Interviewer: What is the target, and where does the binder sit?

Designer: It is a thioesterase domain-containing protein from Pseudomonadota. The site spans several strands, their neighboring loops and part of a helix. Every structure and binding outcome here comes from computational prediction, not measurement.

Interviewer: The target sequence is: MSETDIPEGFQLHDRRSGLTEPWQPIYQRAHADGLSLGLRAGTAHVNSRHFVHGGLISALADNAMGLSCAGQLENIGGLVTVSMTLDYLDVARQGQWLEVRAKVLKAGKSLCFASTEIYADDTLCAVARGVFKVVQPR

The starting binder, a 90-residue minibinder, is: SEAELKDLRKDAKEILKMYYGSADIADKLLDLAAEYAKNGGDTAEEKFAAFKKKYPEITDPNVLTLLMVFLYGAAGDNTFDDFDAFSAFN

Predicted complex (target, then binder):
């Protein structure tokens, strides 16, 4: 698979933020239990050794879990990350497709719980879990 | 409110059940946190610090943070209702 190909079902992710803007294009794919975020690792995504930066992986895991949980709720003001644990299991390299696949474990009125598996191509390179507090609309 | 605390406890219990595989363990942990919310100090921070000191065997960061959110809610503290203080992705 060439660096320019994106896996089937991914489309451009339309949420923007100051932190993630230099990382665009970021893609998304919905599935029954959550949302995947994905990108083709390039120079904007790597550390000084040309591995995908662990902080980038952490930020995308947080976003994927929070967006997945929010997608199962109605009439909320937002979600606040309360806690996240992430374990780095292998490296992700420039040129690989990074997929951050989130799975909602609980989307409650007050709290949400989610997990994430992060893949570089077919290799699991990190896992995460997170707890989110539901904020009510003003 | 009492209704908001009931919802918070219900959600916290379900997450703890997923973690420990036991509704009984989840309820015991929440009952212990509630006791410290009532009797553990003057502020929610002091109450949670006392809780952590008494139960050092609880080491998982997600479990500790979940119990902190519940304890603060049970103590009437609104720290975790502030969207701007804790938002990471919205």
């Amino acid at each position: 698979m060439s660096e320019t190909d994106i896996p089937e079902g991914f489309q451009l992710h339309d949420r923007r933020s100051g932190l993630t803007e230099p990382w665009q294009p970021i893609y998304q794919r919905a599935h029954a239990d959550g949302l995947s975020l994905g990108l083709r690792a390039g120079t904007a995504h790597v550390n000084s050794r040309h591995f995908v930066h662990g902080g980038l992986i952490s930020a995308l895991a947080d976003n994927a879990m929070g967006l997945s949980c929010a997608g199962q709720l109605e009439n909320i003001g937002g979600l606040v990350t309360v806690s996240m644990t992430l374990d780095y299991l292998d490296v992700a390299r420039q040129g690989q497709w990074l997929e951050v696949r989130a799975k909602v474990l609980k989307a409650g009125k007050s709290l949400c719980f989610a997990s994430t598996e992060i893949y570089a191509d077919d290799t699991l390179c990190a896992v995460a879990r997170g707890v989110f507090k539901v904020v009510q609309p003003r | 409110s009492e209704a908001e605390l009931k919802d918070l406890r219900k959600d916290a219990k379900e997450i703890l059940k997923m973690y420990y595989g036991s509704a009984d363990i989840a309820d015991k942990l929440l009952d212990l946190a509630a006791e410290y919310a009532k009797n553990g100090g003057d502020t929610a921070e002091e109450k949670f610090a006392a809780f952590k000191k008494k139960y050092p065997e609880i080491t998982d960061p997600n479990v500790l943070t979940l119990l902190m959110v519940f304890l603060y809610g049970a103590a009437g503290d609104n720290t975790f209702d502030d969207f701007d203080a804790f938002s990471a992705f919205n």

Each design is compared with the best so far, the parent sequence. Which way does binding move with the binder mutations E14→D and F83→L?

Designer: Predicted binding improves, and both are kept. In the binder's helix 1, the shorter D14 retains the salt bridge to target K106. In its tail loop, L83 touches target V80, as phenylalanine does, and adds V135. Leucine may fit these valines better, but neither mutation is tested alone.

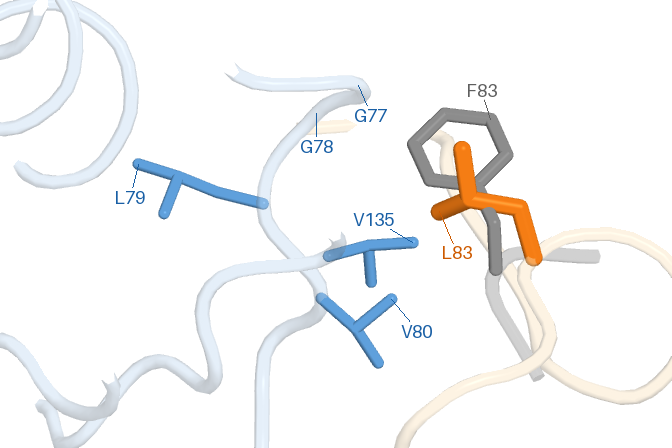
F83→L near target V80 and V135, with the old side chain gray, the new one orange and target residues blue. The close-ups each come from a single predicted structure, whose polar contacts are dashed; the text counts only contacts that most of the models share.

Interviewer: Does combining D11→F, A12→F, T65→F and F80→T enhance affinity?

Designer: No, predicted affinity is greatly diminished, with no reliable bound arrangement. In the parent sequence, D11 in helix 1 pairs with target K106 and hydrogen-bonds to the backbone of K109, S110 and L111. Phenylalanine can do neither. Binder T65 in helix 4 rests on target V82 and S83, where a ring might crowd, while binder A12 and F80 make only glancing contact. The blame cannot be divided.

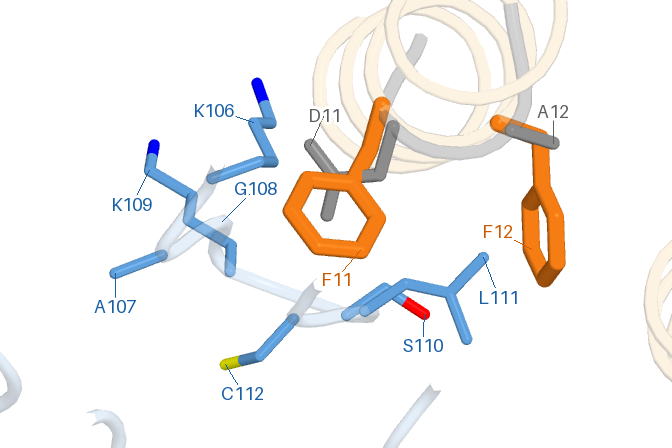
D11→F and A12→F, overlaid on the parent pose, near target K106 through C112.

Interviewer: Tell me if I15→V with D82→L compromises binding.

Designer: Yes, modelled binding is compromised. I15 in helix 1 contacts target L111 and F113, whereas the smaller valine reaches only F113. In the tail, L82 gives up a salt bridge to target R138. Either loss could matter.

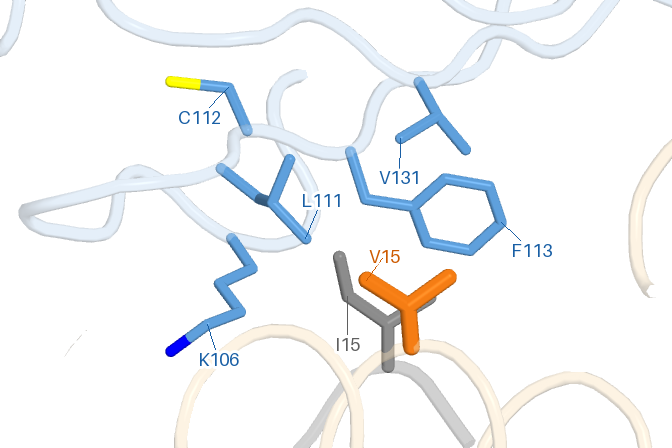
I15→V beside target K106, L111 and F113.

Interviewer: How does binding shift, if at all, with L66→R and F86→I?

Designer: It shifts sharply downward in the prediction, and the binder cannot be placed with confidence. L66 in helix 4 only grazes target L111 and V131, but those nonpolar neighbors probably suit a long, charged arginine poorly. The tail also gives up the F86 ring that rests on target V80.

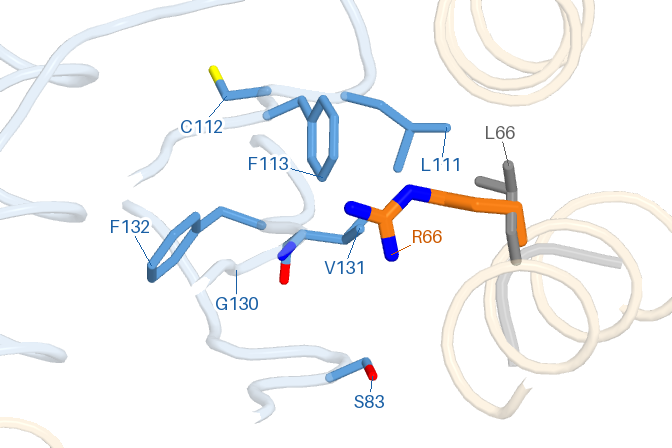
L66→R, overlaid on the parent pose, near target L111, F113 and V131.

Interviewer: Describe the change in affinity from L66→V.

Designer: Predicted affinity rises, so V66 joins the parent sequence. It sits against target V131, which leucine only brushes. Binder L8 gains a backbone hydrogen bond to target S110, and binder I15 and P61 reach target K106 and T85 respectively, although binder L83 leaves target V80. The compact valine may let both helices settle better.

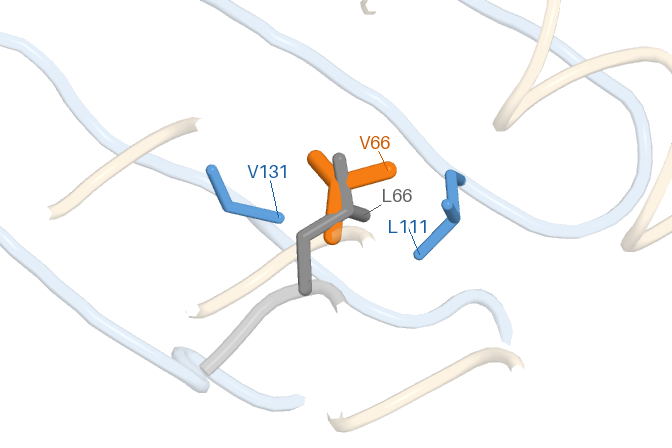
L66→V beside target L111 and V131.

Interviewer: In which direction does F89→I take binding?

Designer: Neither, by the prediction, and F89 stays. Near the end of the tail, its ring contacts target R15, G66, L67, A70, L79 and F132. Isoleucine loses A70 and F132 but adds G78 and a backbone hydrogen bond to R15. This patch apparently accepts either hydrophobic shape.

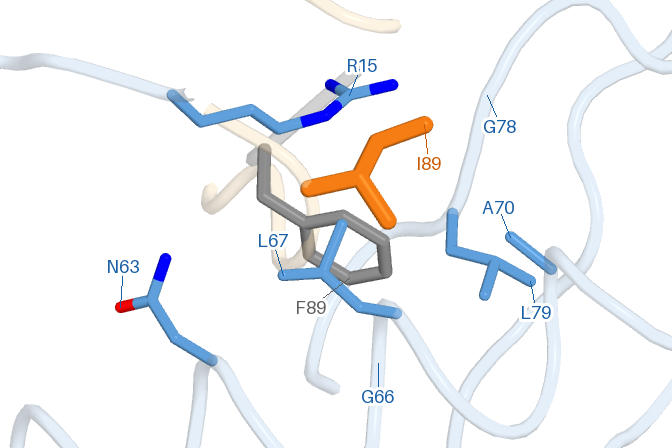
F89→I among target R15, G66, L67 and L79.

Interviewer: Does L8→H show enhanced affinity over the parent sequence?

Designer: No, computed affinity is much diminished. In helix 1, histidine still contacts target S110 and L111, hydrogen-bonds to S110 and even reaches K133. However, binder N62, T65 and V69 lose their respective contacts with target F113, V131 and V82. The polar ring may unsettle neighboring helix 4, despite some gains elsewhere.

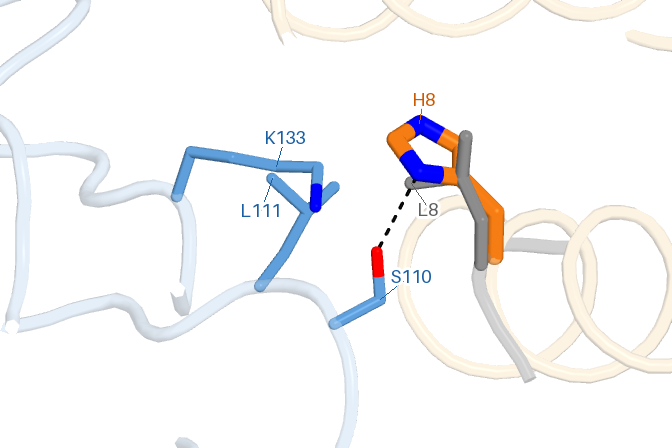
L8→H beside target S110, L111 and K133.

Interviewer: Tell me whether D11→K compromises binding.

Designer: Yes, predicted binding is severely compromised, leaving no dependable pose. Aspartate's negative charge suits both target K106 and the backbone amides of the K109 to L111 loop. Lysine cannot accept those hydrogen bonds and probably repels K106.

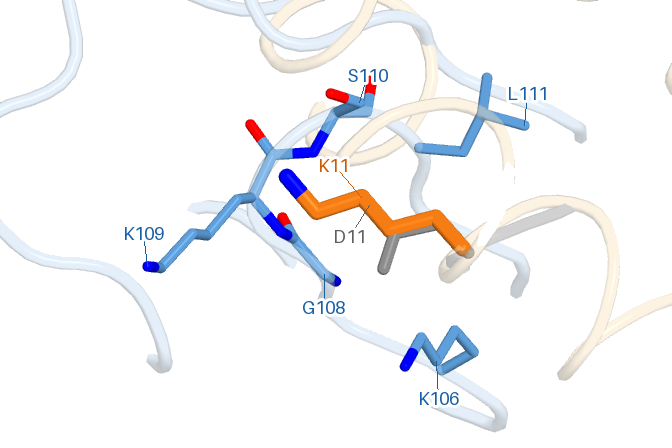
D11→K, overlaid on the parent pose, near target K106 and G108 through L111.

Interviewer: Could you tell me how binding shifts with D11→Q, N62→L, F89→D and N90→T?

Designer: It is predicted to shift far downward, with no trustworthy placement. Q11 lacks the charge that pairs with target K106, and D89 brings a charge to the hydrophobic patch around target L67 and L79. Both are plausible causes. Binder N62 in helix 4 touches target F113 and V131, and the terminal N90 skims target R15, but the effects of replacing them cannot be separated.

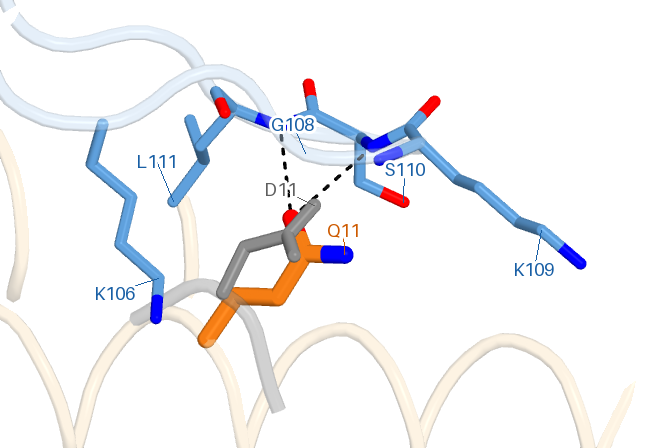
D11→Q near target K106, K109, S110 and L111.

Interviewer: What happens to affinity with D82→F?

Designer: Predicted affinity falls. Neither residue at this tail position holds a lasting target contact, so local contacts don't explain it. The effect may be indirect: binder L8 and T65 lose hydrogen bonds to target S110 and S83 respectively.

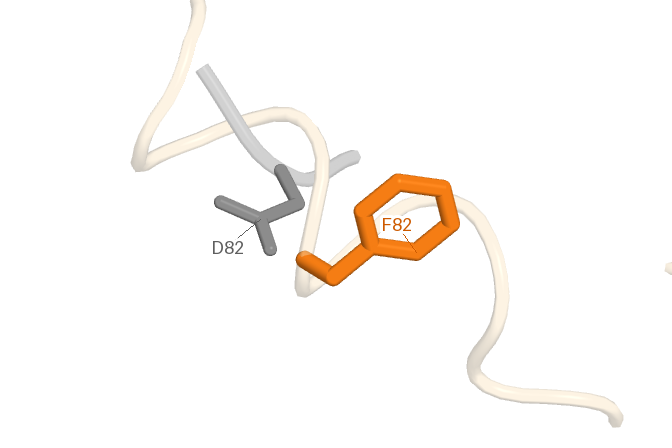
D82→F, with no target residue close enough to draw.

Interviewer: For Y19→F, indicate the direction of any change.

Designer: Upward: modelled binding improves, and F19 is carried forward. This helix 1 ring stays against target F113, while removing the hydroxyl ends a hydrogen bond to target R129, which binder N62 now touches. The ring seems to be the useful part, though the contacts don't fully explain the gain.

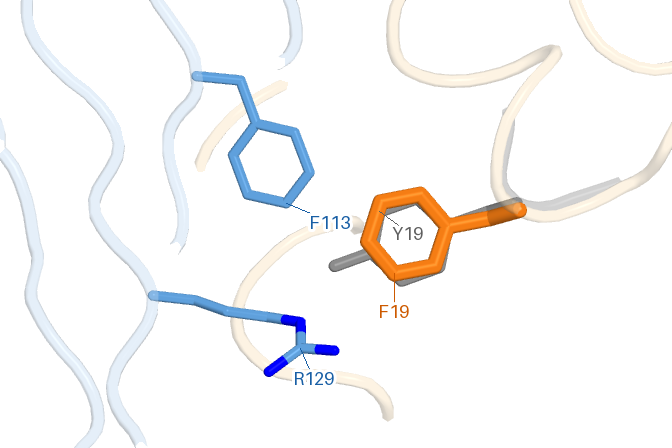
Y19→F beside target F113 and R129.

Interviewer: Is affinity enhanced by L8→K with I15→L?

Designer: No, expected affinity is greatly diminished, and no convincing complex emerges. Binder L8 and I15 both lean on target L111, with I15 also touching K106 and F113. Lysine adds positive charge near a lysine-rich loop, and leucine branches differently from isoleucine. Either could disrupt the fit of helix 1.

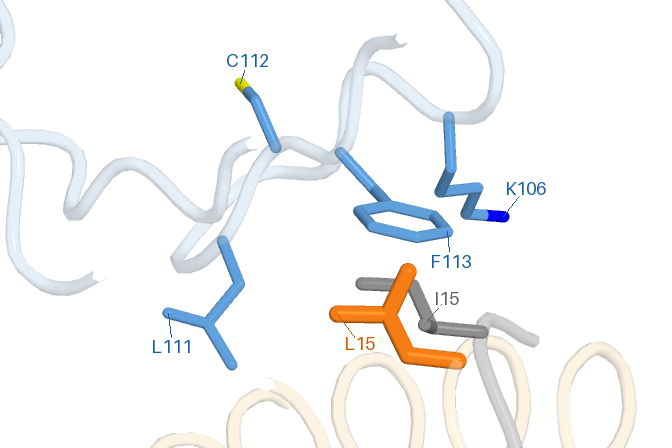
I15→L near target K106, L111 and F113.

Interviewer: Do D60→E, N62→L, T65→A and F70→Y together compromise binding?

Designer: They don't; they strengthen it in the prediction, and all four enter the parent sequence. In the loop before helix 4, the longer E60 forms a salt bridge to target R129 that D60 lacks in the parent. Binder N62 contacts target F113 and R129, whereas L62 lies across S83, T85, R129 and V131. Binder A65 largely withdraws from target V82, S83 and V131, and position 70 makes no stable contact either way. The charge pair and broader packing are plausible contributors, but neither is isolated.

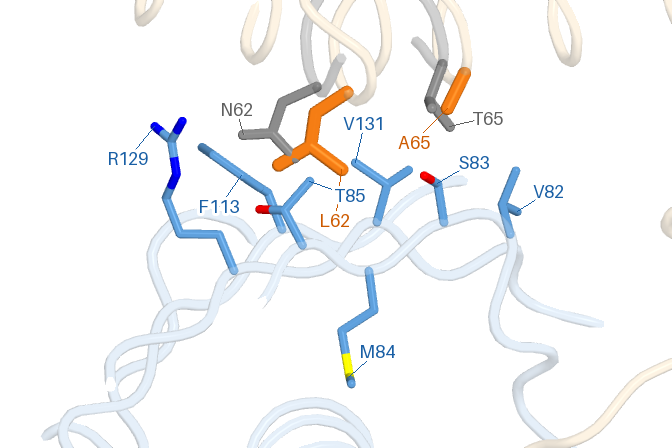
N62→L and T65→A against target V82, S83, T85, R129 and V131.

Interviewer: How, if at all, does D11→A shift binding?

Designer: Computed binding shifts steeply downward. Alanine still touches target L111 but loses the K106 salt bridge and the hydrogen bonds to the loop backbone. Binder D14 loses its bridge to K106 too. Since alanine adds neither bulk nor charge, the aspartate's own interactions appear to be what matters.

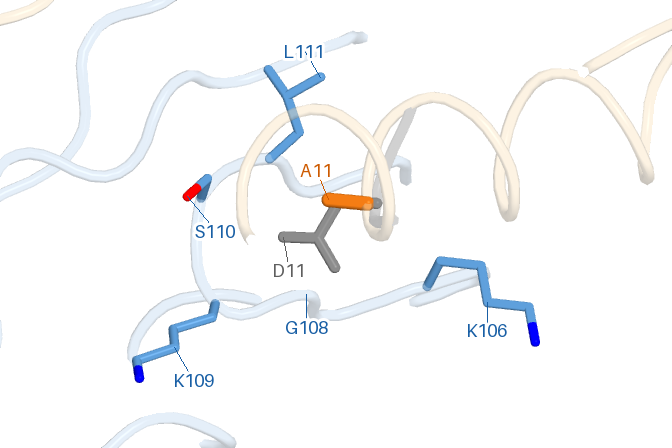
D11→A near target K106 and G108 through L111.

Interviewer: Describe the effect of D82→K with D84→S on affinity.

Designer: Predicted affinity holds steady, so the parent sequence stands. Neither tail aspartate consistently engages the target, and nor does K82. Binder S84 picks up target V135, and binder A88 forms a backbone hydrogen bond with target L79, without evident net benefit.

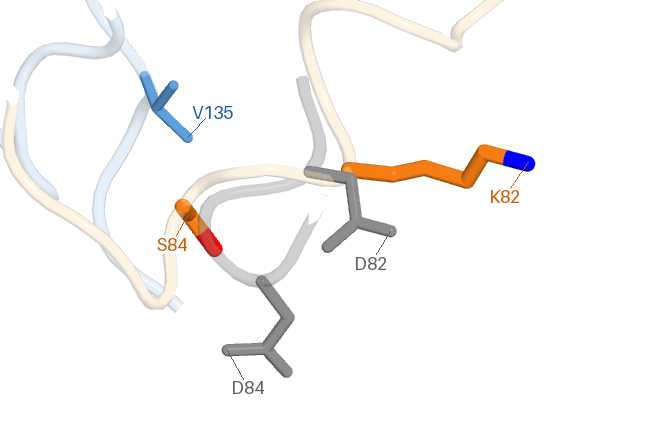
D84→S and D82→K with target V135, the old binder overlaid on the new pose.

Interviewer: Which way does binding go with E60→W, P61→D, D81→F and S87→Q?

Designer: Predicted binding deteriorates badly. W60 loses the salt bridge to target R129, and F81 in the tail touches target K133 without pairing with its charge. At the start of helix 4, D61 gives up proline's contact with target T85, while Q87 loses a faint one with target T81. The missing salt bridges are likely, though unproven, causes.

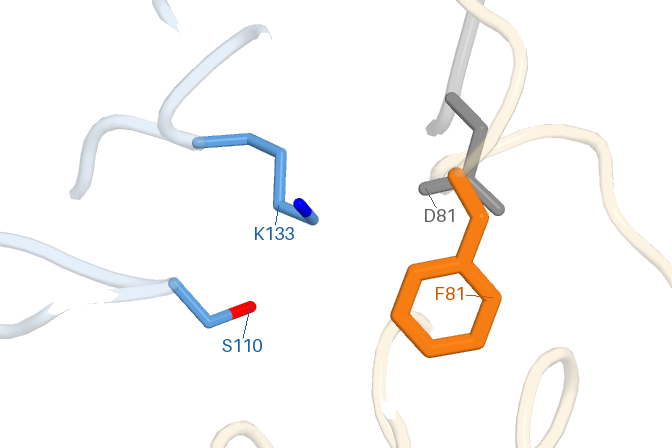
D81→F near target S110 and K133, the old binder overlaid on the new pose.

Interviewer: Does the design with L62→F and V69→K have enhanced affinity?

Designer: No, modelled affinity is sharply diminished. In helix 4, F62 keeps leucine's contacts and adds target F113 and G130, yet binder F19 and E60 both lose hold of target R129. Binder K69 keeps target V82 but loses K133. Crowding by the ring or repulsion between the lysines could be responsible.

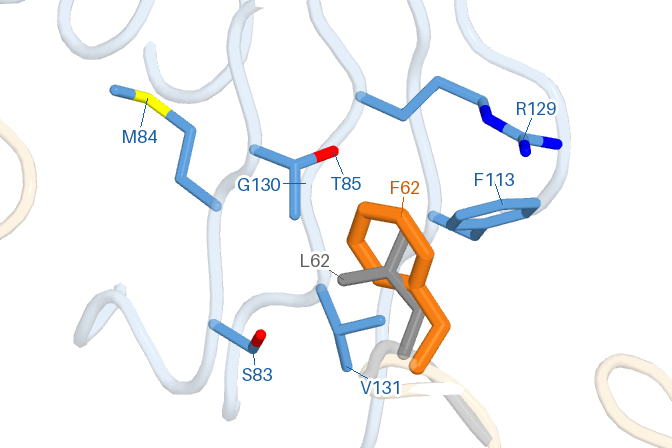
L62→F against target S83, T85, F113, R129 and V131.

Interviewer: Which design is best overall?

Designer: The one carrying E14→D, Y19→F, D60→E, N62→L, T65→A, L66→V, F70→Y and F83→L. It is predicted to bind far better than the start, with a confidently modelled interface. Its sequence is: SEAELKDLRKDAKDILKMFYGSADIADKLLDLAAEYAKNGGDTAEEKFAAFKKKYPEITEPLVLAVLMVYLYGAAGDNTFDDLDAFSAFN

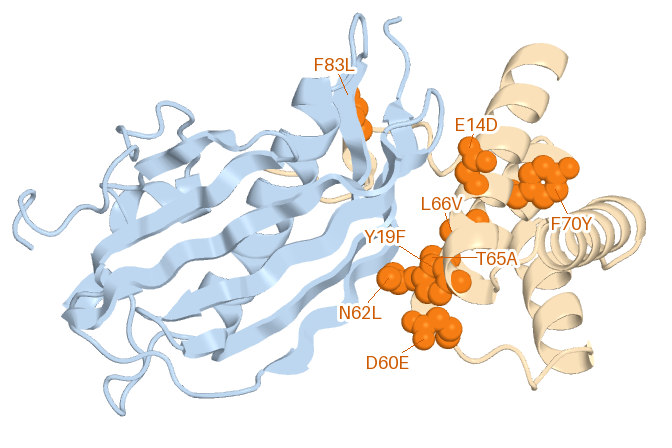
The final complex, with the target pale blue, the binder pale orange and side chains that differ from the start as orange spheres.

Interviewer: What does this target want from a binder?

Designer: Most clearly, the predictions favor aspartate at binder position 11, pairing with target K106 and the adjacent loop backbone. Every design replacing it fares far worse. They also favor acidic residues at binder positions 14, 60 and 81, facing target K106, R129 and K133 respectively, though that evidence comes from combined mutations.

Between these charges, the favored surface is nonpolar: binder L8, I15, M18 and F19 over target L111 and F113, and binder L62, V66 and V69 across the strands bearing target V82 and V131. A compact side chain suits position 66. In the tail, hydrophobic L83, F86 and F89 cover target V135, V80 and L79, with isoleucine comparable at 89.

The predictions argue against histidine at binder position 8 and phenylalanine at 82. Less certainly, they discourage positive charge at 8, 66 or 69, bulky rings at 62 or 65, negative charge at 89 and reshaping I15.